# Shaping a minibinder against a bacterial PH domain-containing protein

The starting design is an 80-residue minibinder that lays its third helix across the strands of its target, a bacterial PH domain-containing protein. Every structure and outcome here comes from computation rather than an assay.

Starting design: NPGDSEEERVRKLMSKIYGNFPLALMMQQGKIPVTPEALKELEDLYEAAFKNEDDDSEYRVILFFFKSTVEDMRERLAAQ

Target: MSVLSSLEEYSRWIAALPARFPEIEHSTLCLWTIDSQRALLKGEVVFGGNVRLRVMEALNLRQGRILEYSYEVYRGDRKLYWYDPWPHPDDPRLASTYPHHKHMPPDIKHHRVPAPGLSFTEPNLLMLIAEIRRDLLGNTSL

Binder Phe50, Leu63 and Phe64 gather around Trp86 in a target loop. Binder Arg60 pairs with target Glu68 and Asp84, while binder Phe65 rests on a largely nonpolar target patch that includes Ile34, Leu40 and Ala58. All mutations are in the binder, and the start is the first running best.

## Mutant 1

Q: Where does methionine in place of Arg60 stand relative to the running best?

A: Behind it in predicted binding. Arg60, on helix 3, forms salt bridges with target Glu68 and Asp84 and a hydrogen bond to the backbone of target Tyr69. Methionine is long but uncharged, and probably cannot replace those polar links. Arginine stays.

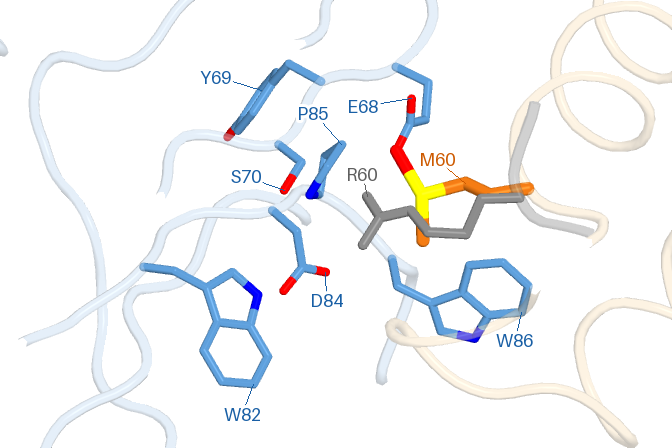
Methionine (orange) in place of Arg60 (gray), with target residues in blue, including Glu68, Asp84 and Trp86. Here and below, any dashes link polar atoms that lie close in one sampled model; some don't hold up in repeat predictions, and the text doesn't count them.

## Mutant 2

Q: Does arginine in place of Phe64 improve complementarity with the target?

A: No, predicted binding worsens sharply. Phe64, on helix 3, lies against target Glu68, Pro85 and Trp86. Although arginine could in principle pair with the glutamate, this spot appears to need a nonpolar ring more than a charge. Phenylalanine stays.

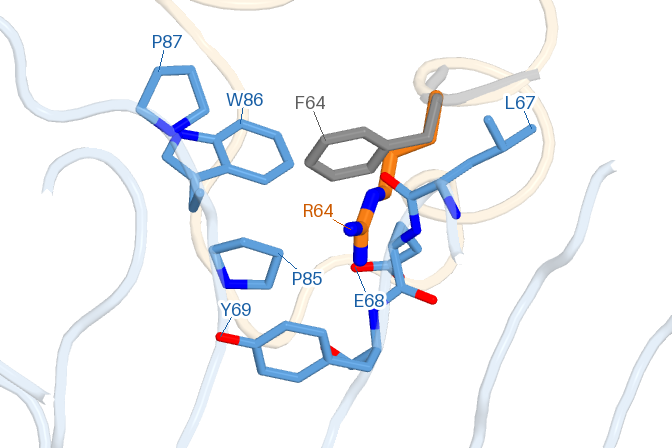
Arginine in place of Phe64, overlaid on the earlier pose, with target Glu68, Pro85 and Trp86.

## Mutant 3

Q: How would you characterise the effect of lysine in place of Phe50?

A: Very unfavourable: predicted binding suffers greatly. From helix 2, Phe50 meets target Trp86 and Pro87. A flexible, charged lysine is probably a poor partner for those rings, and it is not adopted.

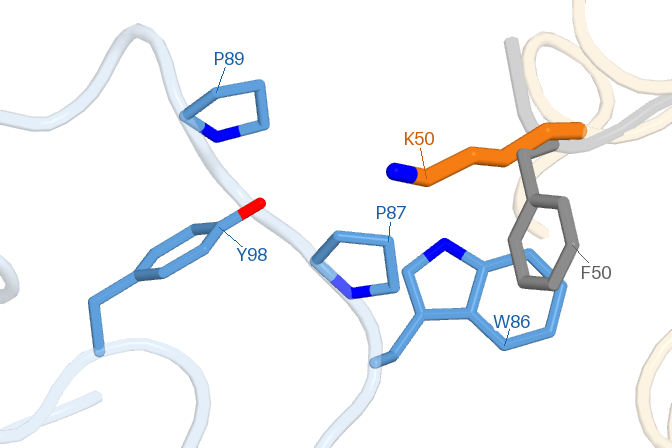
Lysine in place of Phe50, overlaid on the earlier pose, with target Trp86 and Pro87.

## Mutant 4

Q: Tryptophan in place of Phe50: keep or toss?

A: Toss; modelled binding is far worse. Tryptophan preserves the aromatic character that Phe50 offers target Trp86 and Pro87, but adds bulk. Together with the lysine result, this suggests that size and shape matter here as well as hydrophobicity.

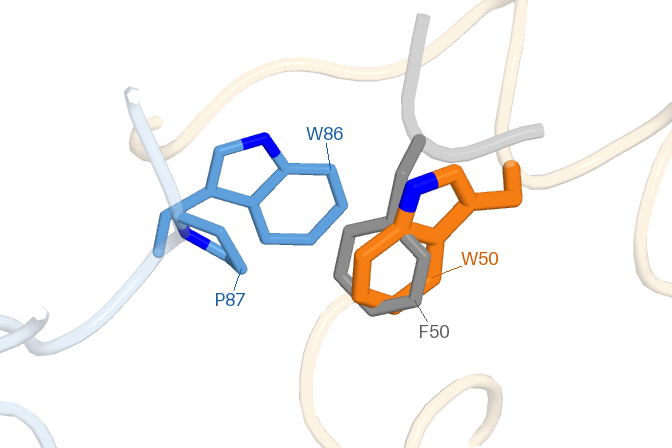
Tryptophan in place of Phe50, with target Trp86 and Pro87.

## Mutant 5

Q: In what direction, if any, do leucine in place of Asp55 and phenylalanine in place of Val61 move binding?

A: Steeply downward, by prediction. Asp55, in a binder loop, forms hydrogen bonds with target His88, His101 and His103 and a salt bridge with target Arg112. Val61, on helix 3, touches target Met56. Leucine may forfeit the polar network, or phenylalanine may crowd the strands, but their effects cannot be separated. Neither is kept.

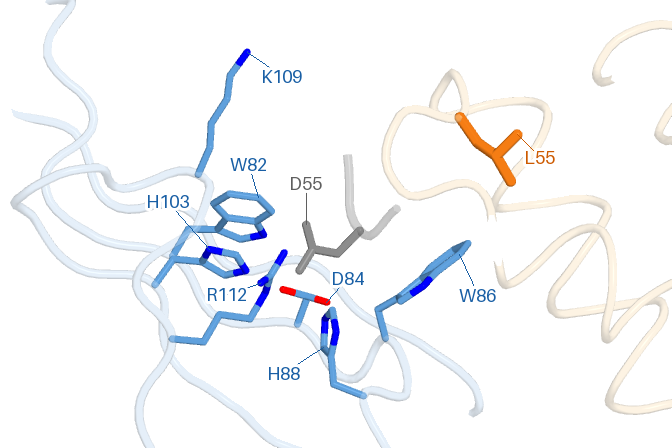
Leucine in place of Asp55, overlaid on the earlier pose, with target His88, His103 and Arg112.

## Mutant 6

Q: Do proline in place of Ser57 and alanine in place of Val61 leave binding better or worse than the running best?

A: Better, as modelled. On helix 3, Ser57 lies against target Trp86 and Val61 against target Met56. Their replacements only graze the target, proline at Met56 and alanine at Leu40, Met56, Ala58 and Glu68.

Nearby, binder Phe50 gains a backbone hydrogen bond with target Trp86, and binder Glu53 a hydrogen bond with target His88. Binder Glu53 also replaces Asp55 as the like charge near target Asp84, while binder Asp54 loses its salt bridge to target Arg112. Proline may steady the start of the helix and alanine may let it settle differently, but neither earns the credit alone. Both carry forward.

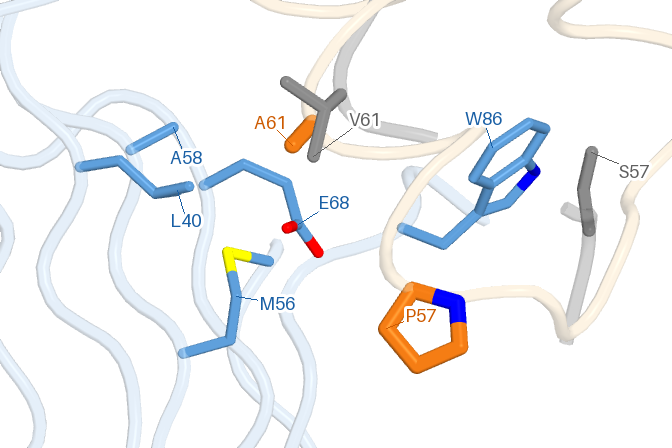
Proline in place of Ser57 and alanine in place of Val61, with target Leu40, Met56 and Trp86.

## Mutant 7

Q: Where does the mutant with serine in place of Glu58 and glutamine in place of Leu63 stand against the running best?

A: Far behind in predicted binding. On helix 3, Glu58 forms a salt bridge with target Lys42, and Leu63 leans on target Trp86. The pair removes a charge and makes a nonpolar contact polar; either change could be costly. Both are dropped.

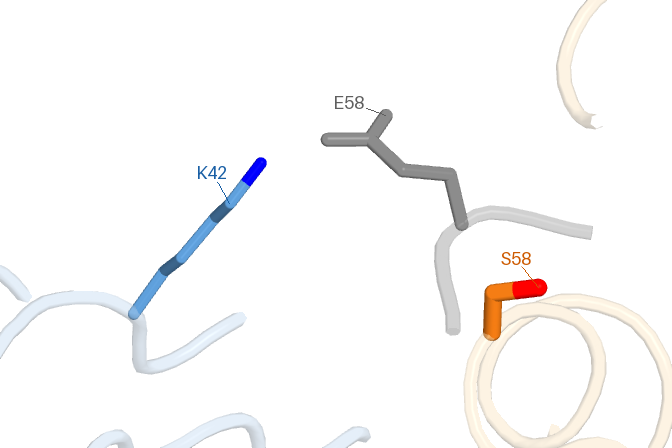
Serine in place of Glu58, overlaid on the earlier pose, with target Lys42.

## Mutant 8

Q: With Pro57 and Ala61 now in the binder, does lysine in place of Phe50 improve complementarity?

A: No, computed binding again worsens greatly. Phe50 still sits against target Trp86 and Pro87, now with a backbone hydrogen bond to the tryptophan. The adjusted interface seems to depend on its ring too, so phenylalanine stays.

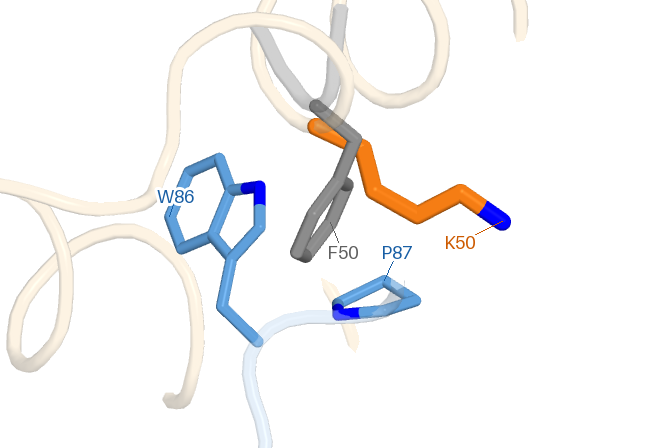
Lysine in place of Phe50, superimposed on the earlier pose, with target Trp86 and Pro87.

## Mutant 9

Q: How would you characterise the effect of isoleucine in place of Asp54?

A: Favourable: predicted binding improves. Asp54, in the binder loop, only brushes target Trp86, whereas isoleucine packs against it, plausibly giving the ring more nonpolar cover. Elsewhere, binder Phe65 gains contact with target Ala39 and Leu40, and binder Ser68 hydrogen-bonds to target Arg38. Binder Glu53 no longer sits close to the like charge of target Asp84, though binder Phe50 loses its backbone hydrogen bond and its contact with target Pro87. Ile54 carries forward.

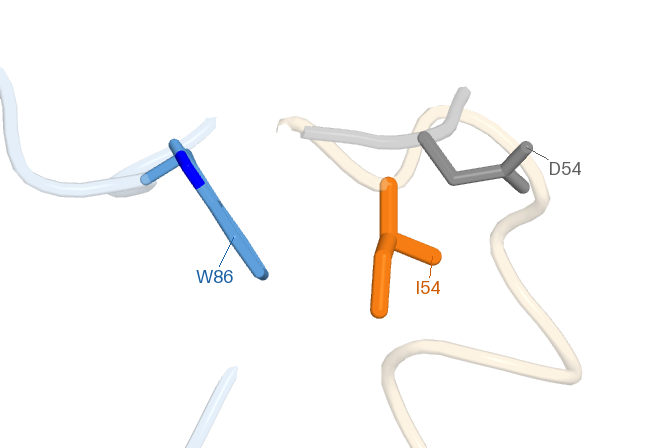
Isoleucine in place of Asp54, with target Trp86.

## Mutant 10

Q: Lysine in place of Phe50 plus arginine in place of Phe64: keep or toss?

A: Toss; expected binding is far worse. Both phenylalanines touch target Trp86, and Phe64 also meets target Leu67 and Glu68. Each mutation is damaging alone in earlier designs, which supports the inference that positive charges cannot stand in for these rings.

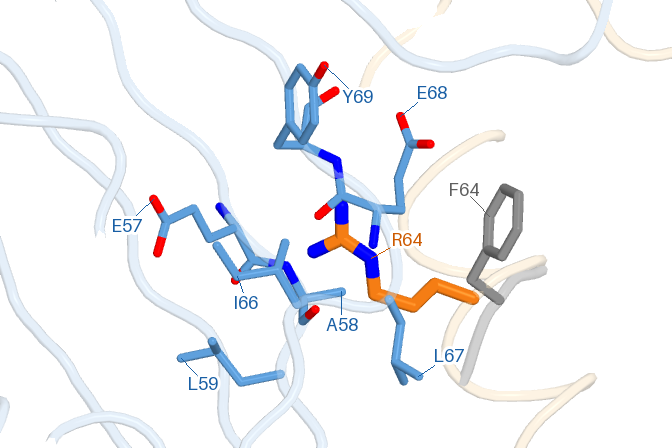
Arginine in place of Phe64, overlaid on the earlier pose, with target Leu67, Glu68 and Tyr69.

## Mutant 11

Q: In what direction, if any, does serine in place of Leu63 move binding?

A: Sharply downward in the prediction. Leu63 reaches from helix 3 to target Trp86, and serine is probably too short and polar to do the same. The result fits mutant 7, where glutamine occupies this position alongside another mutation. Leucine stays.

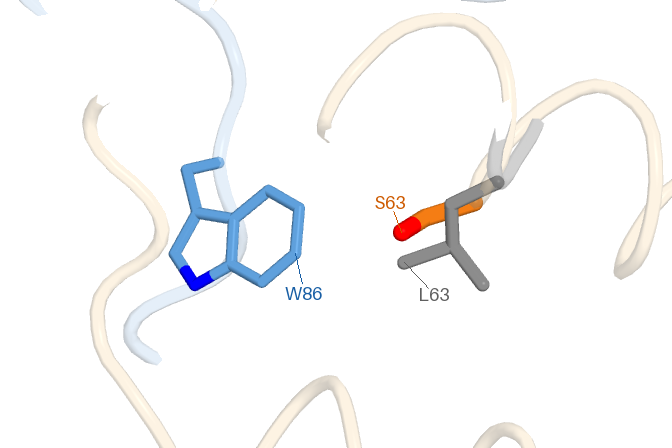
Serine in place of Leu63, with target Trp86.

## Mutant 12

Q: Does valine in place of Asn52 leave binding better or worse than the running best?

A: Neither; predicted binding looks about equal. Either side chain at this loop position only skims target Trp86, which may be why its polarity matters little. Binder Phe50 regains contact with target Pro87 without evident benefit. Asn52 stays.

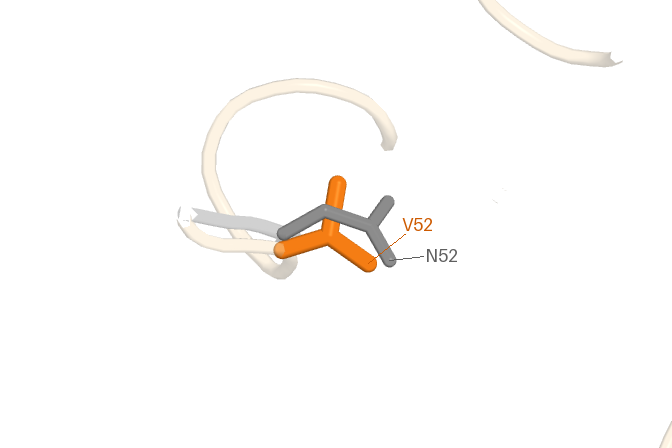
Valine in place of Asn52, with no target residue near enough to draw.

## Mutant 13

Q: Where does leucine in place of Phe65 stand relative to the running best?

A: Ahead of it in predicted binding. On helix 3, leucine keeps the contacts with target Ile34, Arg38, Leu40 and Ala58 but gives up target Ala39 and Leu67. Binder Phe21 and Leu25, on helix 1, now reach target Ile34. Binder Asp72 trades a salt bridge with target Arg62 for a hydrogen bond with target Gln37, and binder Ser68 loses a hydrogen bond to target Asn60. The smaller side chain may let helix 1 approach while still covering the nonpolar patch. Leu65 carries forward.

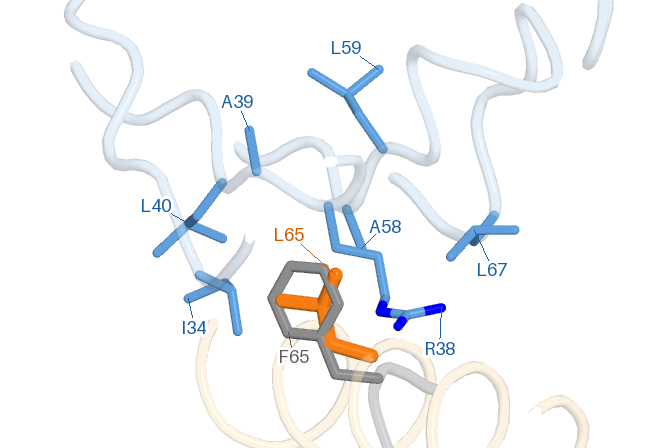
Leucine in place of Phe65, with target Ile34, Arg38, Leu40 and Ala58.

## Mutant 14

Q: Do glutamine in place of Met27 and alanine in place of Gln28 improve complementarity?

A: No, modelled binding is essentially unchanged. On helix 1, neither residue at position 27 makes lasting contact with the target. Gln28 lightly touches target Asp35, Gln37 and Arg38, and alanine grazes only the arginine. Both positions seem peripheral, and neither mutation is kept.

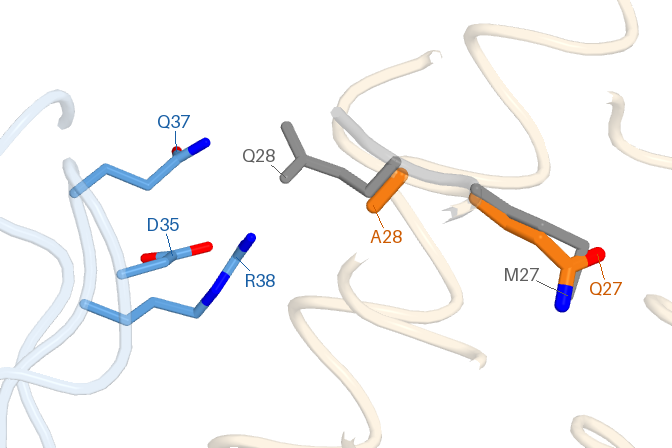
Glutamine in place of Met27 and alanine in place of Gln28, with target Asp35, Gln37 and Arg38.

## Mutant 15

Q: How would you characterise the effect of histidine in place of Arg60?

A: Unfavourable: predicted binding suffers. Histidine preserves the packing against target Glu68 and Trp86 and hydrogen-bonds to the glutamate, but the salt bridge to target Asp84 disappears. Histidine is mostly neutral, so, as with methionine, the missing charge is a likely cause. Arg60 stays.

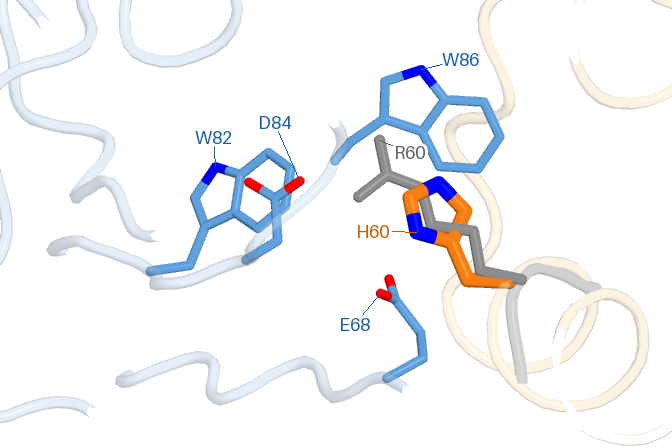
Histidine in place of Arg60, with target Glu68, Asp84 and Trp86.

## Mutant 16

Q: Tyrosine in place of Gln28: keep or toss?

A: Either, since computed binding is about the same. Where glutamine makes only glancing contact, tyrosine rests on target Asp35 and hydrogen-bonds to target Gln37. Binder Asp72 loses its own bond to that glutamine, so gain and loss may cancel. The running best retains Gln28.

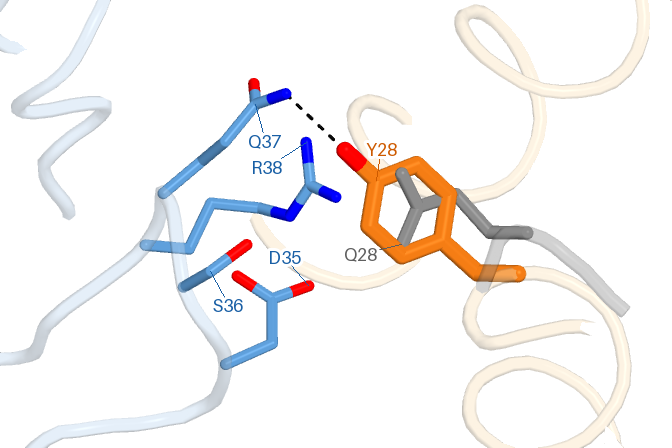
Tyrosine in place of Gln28, with target Asp35, Gln37 and Arg38.

## The best design and what this target wants

The overall best is mutant 13, which carries Ile54, Pro57, Ala61 and Leu65. Its predicted binding ranks far above the start, and its interface is modelled with confidence.

Final design: NPGDSEEERVRKLMSKIYGNFPLALMMQQGKIPVTPEALKELEDLYEAAFKNEIDDPEYRAILFLFKSTVEDMRERLAAQ

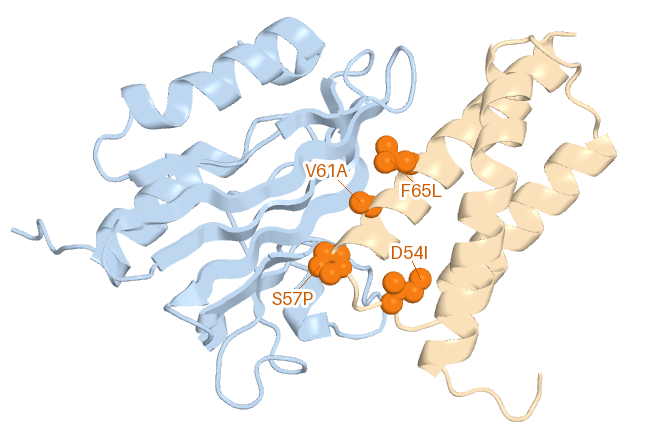
The final complex, with the target pale blue, the binder pale orange and side chains that differ from the start as orange spheres.

The predictions favour a binder that surrounds target Trp86 with nonpolar side chains: phenylalanine at 50 and 64, leucine at 63 and isoleucine at 54. Beside them, they favour arginine at 60, whose charge reaches target Asp84. Over the strands, they prefer leucine to phenylalanine at 65, and proline at 57 together with alanine at 61.

Polar contacts complete the modelled interface, though none is tested alone. Binder Asp55 and Glu58 pair with target Lys109 and Lys42 respectively, and binder Ser68, Thr69 and Asp72 engage target Arg38. Binder positions 27, 28 and 52 tolerate the mutations tried.

The predictions argue against positive charge at binder positions 50 and 64, tryptophan at 50, a small polar residue at 63 and loss of the charge at 60. They also disfavour leucine at 55 combined with phenylalanine at 61, and serine at 58 combined with glutamine at 63. Apart from histidine at 60, these disfavoured mutants cannot be placed reliably on the target, so their explanations rest on the contacts of the residues they replace.